# Designing a minibinder for the phenylalanine loop of a PilZ domain

A phenylalanine, set in a loop beside strands that carry histidine and arginine, marks the binding site on this PilZ domain-containing protein from Sphingomonadaceae. Nothing here is measured: the structures and the effects of mutations are all computational predictions.

Target sequence: MTDQGGSQITGAPQRRNAPRHKLFEPVTLHLSGIETRAHFLDLSSSGALVHSDAPPPPGAYVGVHAPSLETSGRVRWVNGKRFGIQFSQLLTVEVINKLIRPR

Starting binder sequence: MSIKERLLRIGRRFAREIIRILREVRRRGSASEREVRRLERLLRRLRRVISRIVRVEDEEEDEELEERWYSLADQLADRVEAARRIYRRAQ

The two are predicted to dock like this:
């Protein structure tokens, strides 16, 4: 006999298709020839939640650089010092793993 | 004591040590290679602690606490970079 109460999970969303990884990882943003320090707070293959003391405007197209990452993305929204970016190309699992793993 | 409280204490210890070294660098106007390497190592450890703090599952989000940690790490990163520049100019 199975307990079907709060343990029933058949309708729960699947996280394997678009996992998000919490982190705090430094990156450099490039916009209009200006570099700004920022940190990834959350990361998936398609995008990131980013923190910066000087966030870019919504809609901006920014370069994103870190030791194991060189890519670009579009700023989809800004709220205070946090903003969401959508990467131009999906990140590979290898790149994500390098960003979320300690050295 | 909770895991989050322990991590906060460790983070504060790392931040205090970074600040201590930066004050010495500023007072002297110079930095050694050893000091720069230690600052970089401490900053990496501080970032790892922050990463662990934000991953602790907690029903109450404390955005103000998180923002204070993010801002502190960013400010210290700028000062560590400045110390690195002082060292490199002396080479």
């Amino acid at each position: 006999m199975t307990d079907q109460g709060g343990s029933q999970i058949t309708g729960a969303p699947q996280r394997r298709n678009a996992p998000r990884h919490k982190l705090f990882e430094p990156v450099t943003l490039h916009l209009s020839g200006i570099e700004t320090r920022a940190h990834f707070l959350d990361l998936s293959s398609s995008g990131a939640l980013v923190h910066s003391d000087a966030p870019p405007p919504p809609g901006a197209y920014v370069g994103v650089h870190a030791p194991s990452l060189e890519t670009s993305g579009r700023v989809r929204w800004v709220n205070g010092k946090r903003f969401g970016i959508q990467f131009s190309q999906l990140l590979t699992v290898e790149v994500i793993n390098k960003l979320i793993r300690p050295r | 004591m909770s895991i989050k409280e322990r991590l906060l204490r460790i983070g504060r210890r790392f931040a205090r040590e970074i600040i201590r070294i930066l004050r010495e660098v500023r007072r002297r106007g110079s930095a050694s290679e050893r000091e720069v390497r230690r600052l970089e190592r401490l900053l990496r450890r501080l970032r790892r602690v922050i990463s662990r703090i934000v991953r602790v599952e907690d029903e109450e989000e404390d955005e103000e606490l998180e923002e204070r940690w993010y801002s502190l790490a960013d400010q210290l990163a700028d000062r560590v970079e400045a110390a690195r520049r002082i060292y490199r100019r002396a080479q």

The 91-residue binder meets that phenylalanine, F24, with helices 2 and 3. Each mutant is made from, and compared with, the template, meaning the best design up to that point.

## The surface around F24

The pair E63Y + A73K lowers predicted affinity sharply. In helix 3, binder E63 originally grazes target R82 and binder A73 rests against target F24. The mutant cannot be placed reliably on the target. Lysine may crowd F24, but neither mutation is tested alone.

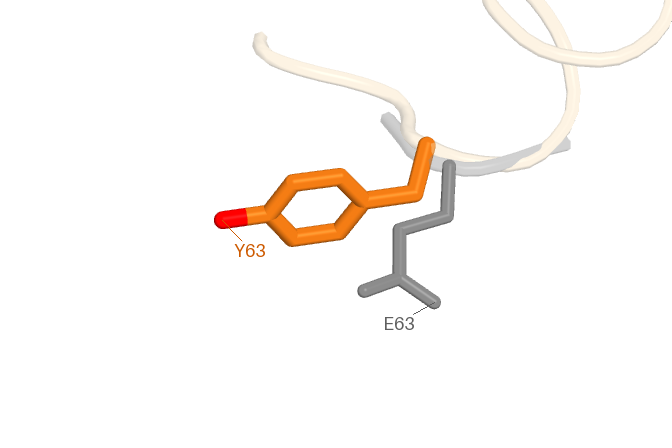
E63Y laid onto the template's pose, with the old side chain gray and the new one orange; target residues, blue in other close-ups, are too distant to appear. Throughout, dashed lines are the polar contacts of just the one model drawn; the description keeps to bonds found in a majority of the models.

Following R47E, the complex shows greatly improved predicted binding. Both side chains at this helix 2 position lie against target F24 and P26 and hydrogen-bond to target H39. The arginine, however, sits close to target R37, so reversing its charge probably relieves repulsion. This mutant becomes the template.

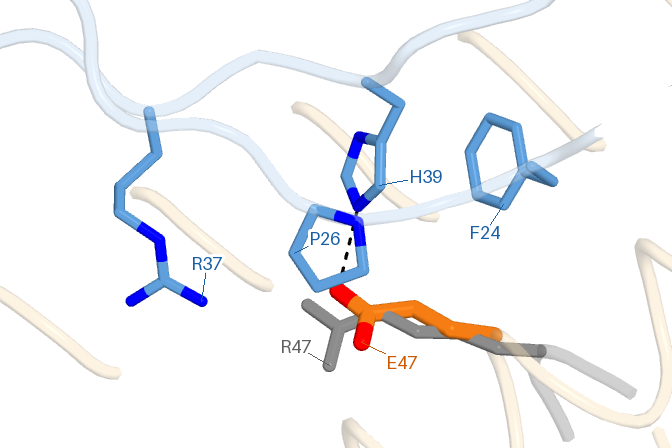
R47E with target F24, P26, R37 and H39.

With A73G, predicted binding rises. Removing the methyl group in helix 3 leaves only a faint contact with target F24, and the binder shifts: its S51 and V54 reach target L23 and its E66 reaches target K22, while its E67 and Y70 leave target H51. The extra room may let the helices settle along the loop. A73G is carried forward.

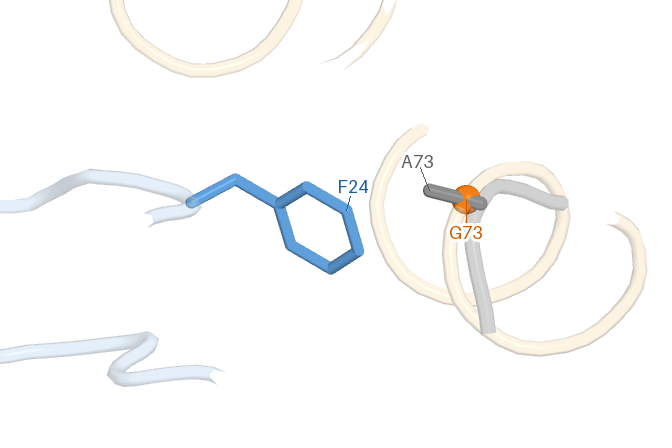
A73G with target F24, the old binder laid onto the new pose.

## The flanks at K22 and R82

R55L pushes predicted binding downward. The helix 2 arginine extends to target K22 and I100, whereas leucine only brushes K22. A longer or more polar side chain seems to suit this position, and the template is unchanged.

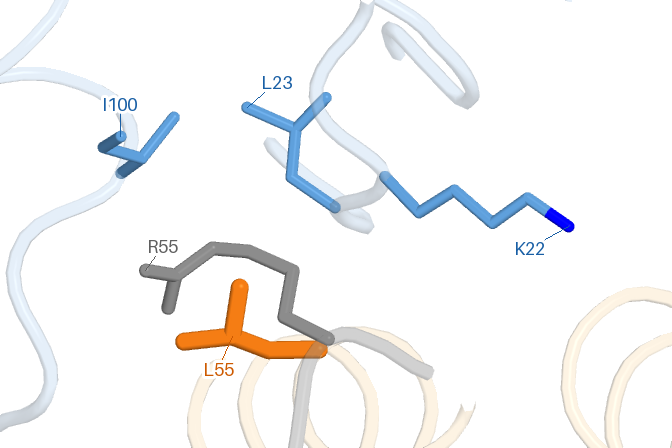
R55L with target K22, L23 and I100.

The prediction for E67Y is a large loss. The helix 3 glutamate forms a salt bridge with target R82, while tyrosine finds no lasting partner. Losing that charge pairing is the likely cost.

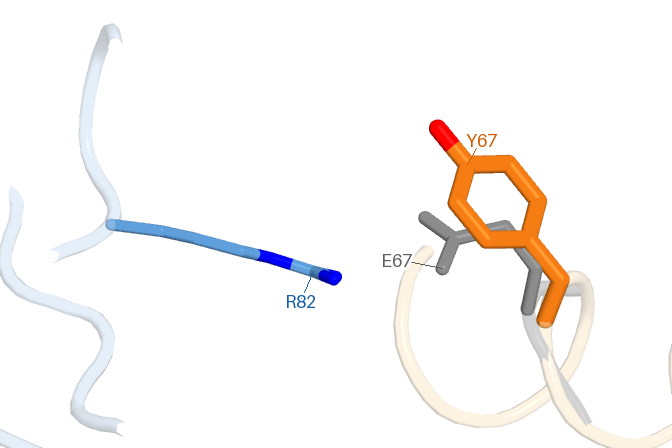
E67Y with target R82.

## The face of helix 2 and its neighbors

E47L lowers predicted affinity steeply. Glutamate lies against target F24, P26 and H39 and hydrogen-bonds to the histidine; with leucine, no dependable binding arrangement emerges. Despite the nearby rings, a hydrophobic side chain is evidently not enough here.

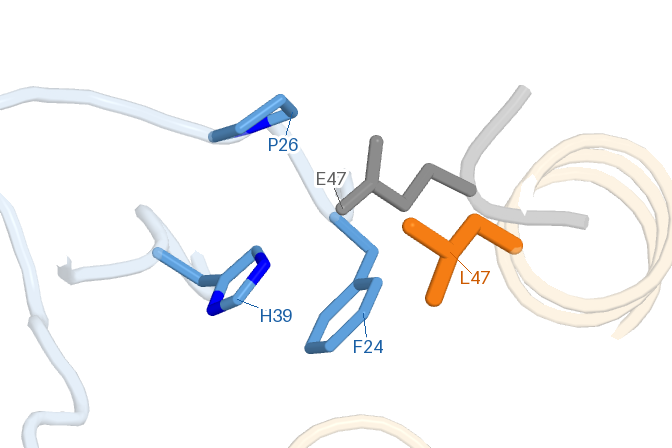
E47L with target F24, P26 and H39.

Following R48Y, predicted binding is essentially unchanged. Tyrosine preserves this helix 2 position's contact with target P102 but gives up arginine's hydrogen bond to the backbone of target R103. Binder R44 also loses its salt bridge with target E25. Neither bond appears essential, and the template retains R48.

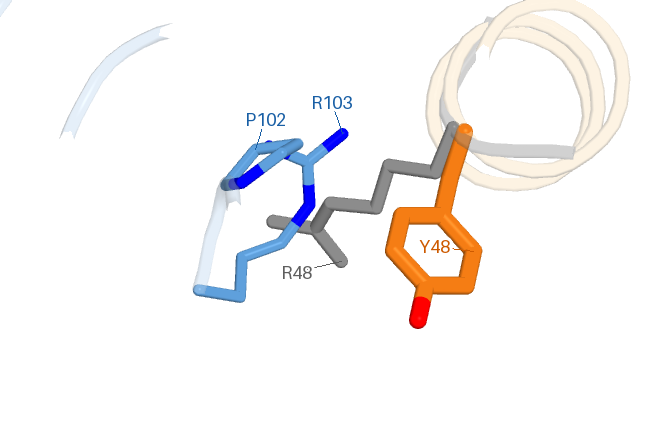
R48Y with target P102 and R103.

Given V54P, computed binding stays about level. Valine in helix 2 rests against target K22 and L23; proline, in a shifted pose, merely skims target R20 and H21. Binder E66 loses target K22, while binder E67 gains a hydrogen bond to target H51. Such exchanges may balance out, although proline usually strains a helix. It is not adopted.

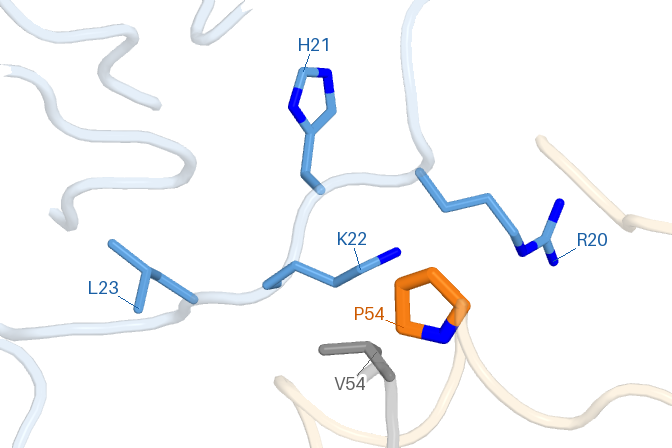
V54P with target R20, H21, K22 and L23.

Together, E47Y + E66L push predicted binding far downward. Tyrosine keeps glutamate's contacts with target F24, P26 and H39, including the hydrogen bond. In helix 3, leucine forfeits the salt bridge with target K22, and the pose moves. Both mutations remove a negative charge facing a basic surface, so either could be responsible.

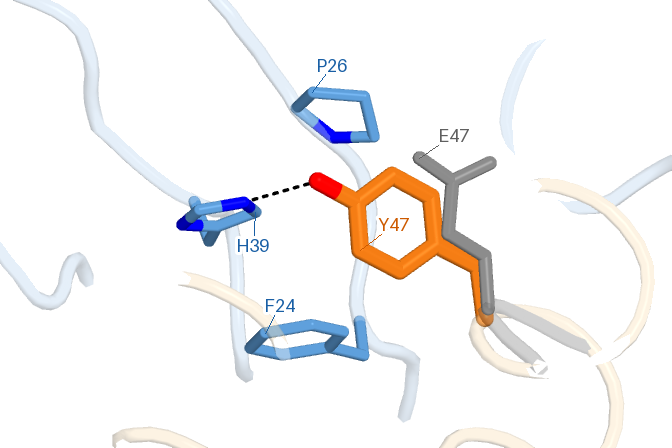
E47Y with target F24, P26 and H39, the old binder laid onto the new pose.

The prediction for R48W is no appreciable change. Like tyrosine, tryptophan touches target P102 without bonding to the backbone of target R103. Elsewhere, binder D74 trades its hydrogen bond with target H51 for a salt bridge with target R82. The larger ring offers no clear advantage, and the template stands.

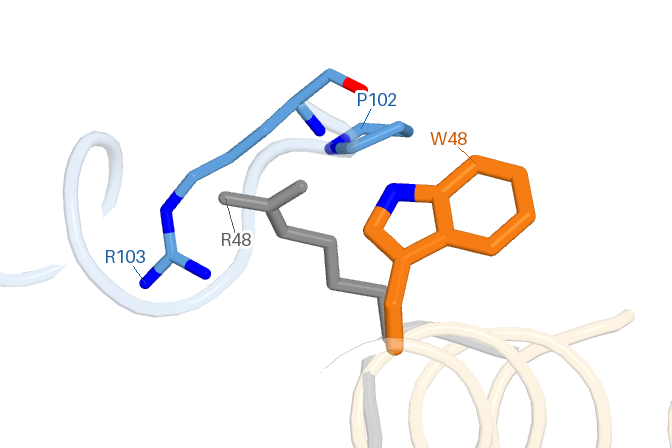
R48W with target P102 and R103.

The pair E47M + I50T reduces predicted affinity greatly. Both helix 2 positions adjoin target F24 in the template, and the mutant has no reliable placement. Methionine lacks the carboxylate that bonds to target H39, and threonine offers F24 less hydrophobic surface, but their effects cannot be separated.

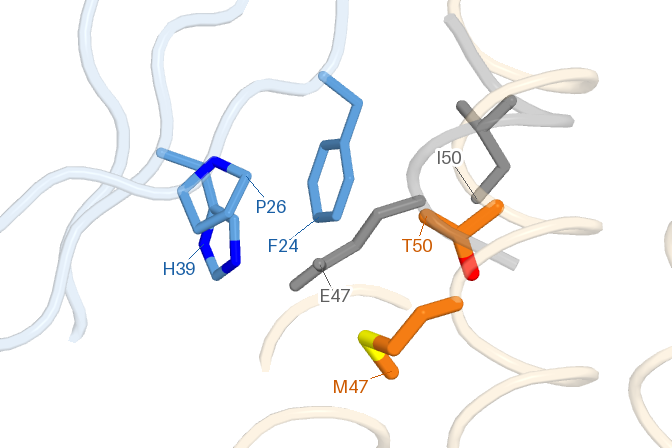
E47M + I50T with target F24, P26 and H39.

Following E35D + E47R, predicted binding is severely impaired. Binder position 35, in helix 2, has no persistent target contact with either acid. Arginine at 47 keeps the contacts with target F24, P26 and H39, while binder R44 loses target E25. The earlier result for R47E points to the restored positive charge as the probable cause.

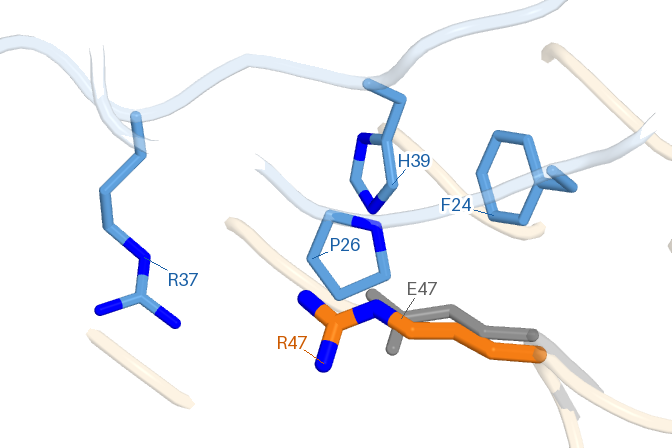
E47R with target F24, P26, R37 and H39.

With E47D + V54L, predicted binding drops a long way. Aspartate retains the charge, the contact with target F24 and the hydrogen bond to target H39, but no longer reaches target P26. Leucine loses valine's hold on target K22 and L23, and the binder shifts. Glutamate's length may therefore matter, though V54L could also contribute.

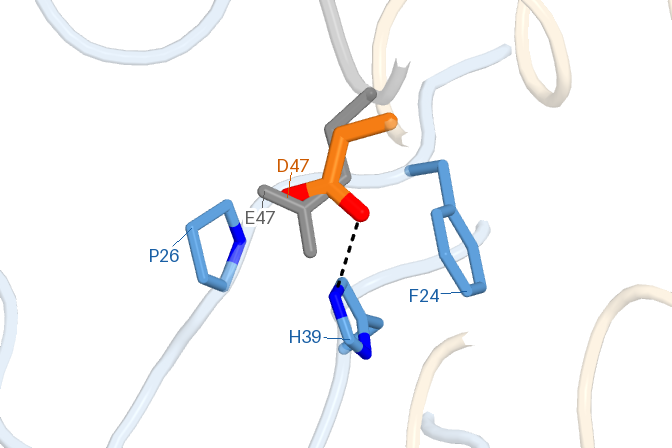
E47D with target F24, P26 and H39.

R48V moves predicted binding scarcely at all. Valine gives up arginine's contact with target P102 and only grazes target R103, while binder R55 and E61 gain polar interactions with target K22. Position 48 thus appears tolerant of quite different side chains, and the template is retained.

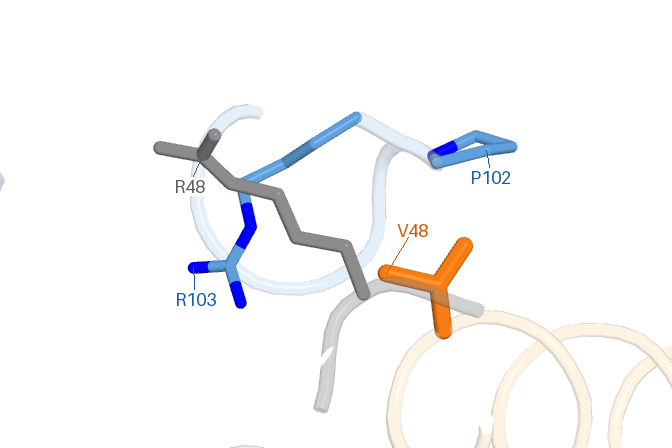
R48V with target P102 and R103.

## Where both helices meet the loop

The prediction for I50Q + E66H is a heavy loss. Glutamine puts a polar group where helix 2's isoleucine meets target F24, and histidine replaces helix 3's acidic partner for target K22. No trustworthy pose results, and either mutation might account for that.

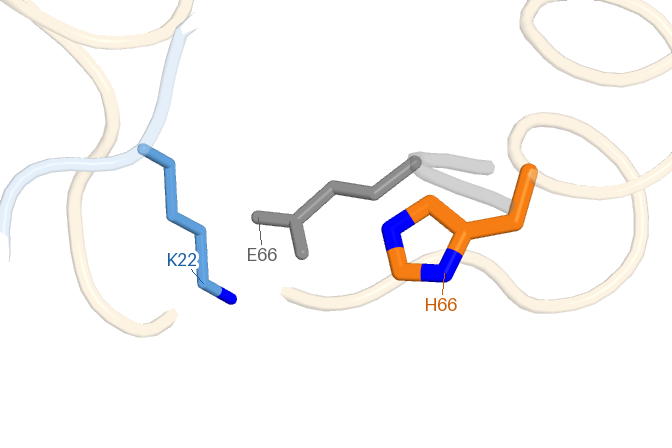
E66H with target K22, the mutant laid onto the template's pose.

The pair R55Q + D74S raises predicted affinity. Where arginine lies against target K22 and I100, glutamine hydrogen-bonds to the backbone of both, which leucine at this position does not do. In helix 3, serine stays against target H51 without aspartate's hydrogen bond and removes a negative charge near target D53. Either change could help, and both enter the template.

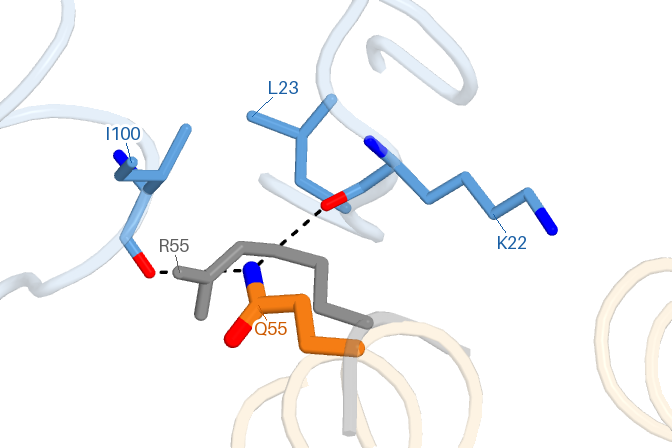
R55Q with target K22, L23 and I100.

Following G73D, predicted binding is much weaker. Glycine hardly meets target F24, whereas aspartate presses against F24 and H39 and hydrogen-bonds to the histidine. The pose shifts, binder E47 loses its own bond to H39, and binder R44 leaves target E25 and P26. The new side chain appears to displace more useful interactions than it supplies.

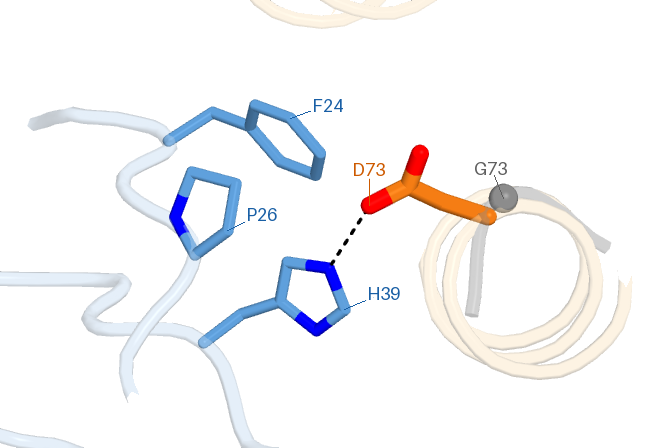
G73D with target F24, P26 and H39, the old binder laid onto the new pose.

## The assembled interface

The best design carries R47E + A73G + R55Q + D74S. It has a confidently modelled interface and is predicted to bind far better than the starting binder.

Final binder sequence: MSIKERLLRIGRRFAREIIRILREVRRRGSASEREVRRLERLLRRLERVISRIVQVEDEEEDEELEERWYSLGSQLADRVEAARRIYRRAQ

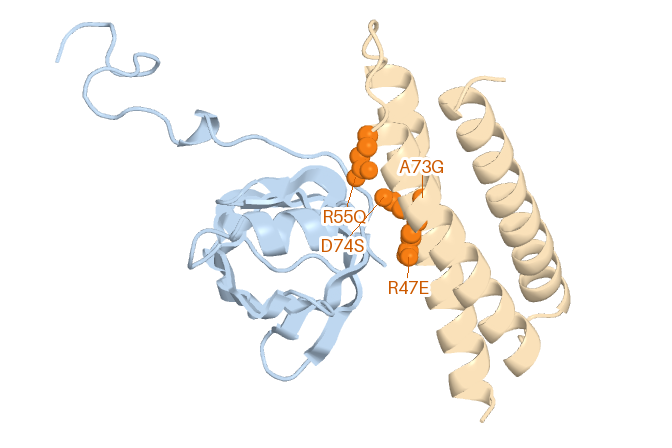
The final complex, with the target pale blue, the binder pale orange and the side chains that differ from the start as orange spheres.

The predictions favor a binder that surrounds target F24 with I50, Y70 and the stem of E47, while leaving room at position 73, where glycine does best. Binder position 47 is especially demanding: glutamate reaches target P26 and H39 without placing a positive charge near target R37.

Around this center, the favored design pairs acidic side chains with basic ones, binder E67 with target R82 and binder E66 with target K22, although only E67 is tested alone. Binder S51 and Q55 supply polar groups for the target's backbone, and the small S74, introduced together with Q55, sits beside target H51. Binder position 48 is permissive, and 54 tolerates proline.

The predictions argue against arginine or leucine at binder position 47, leucine at 55 and loss of the acid at 67. Less certainly, they disfavor polar replacements at 50 and removal of the acid at 66. They also disfavor filling the space at 73, even with a side chain that makes new contacts.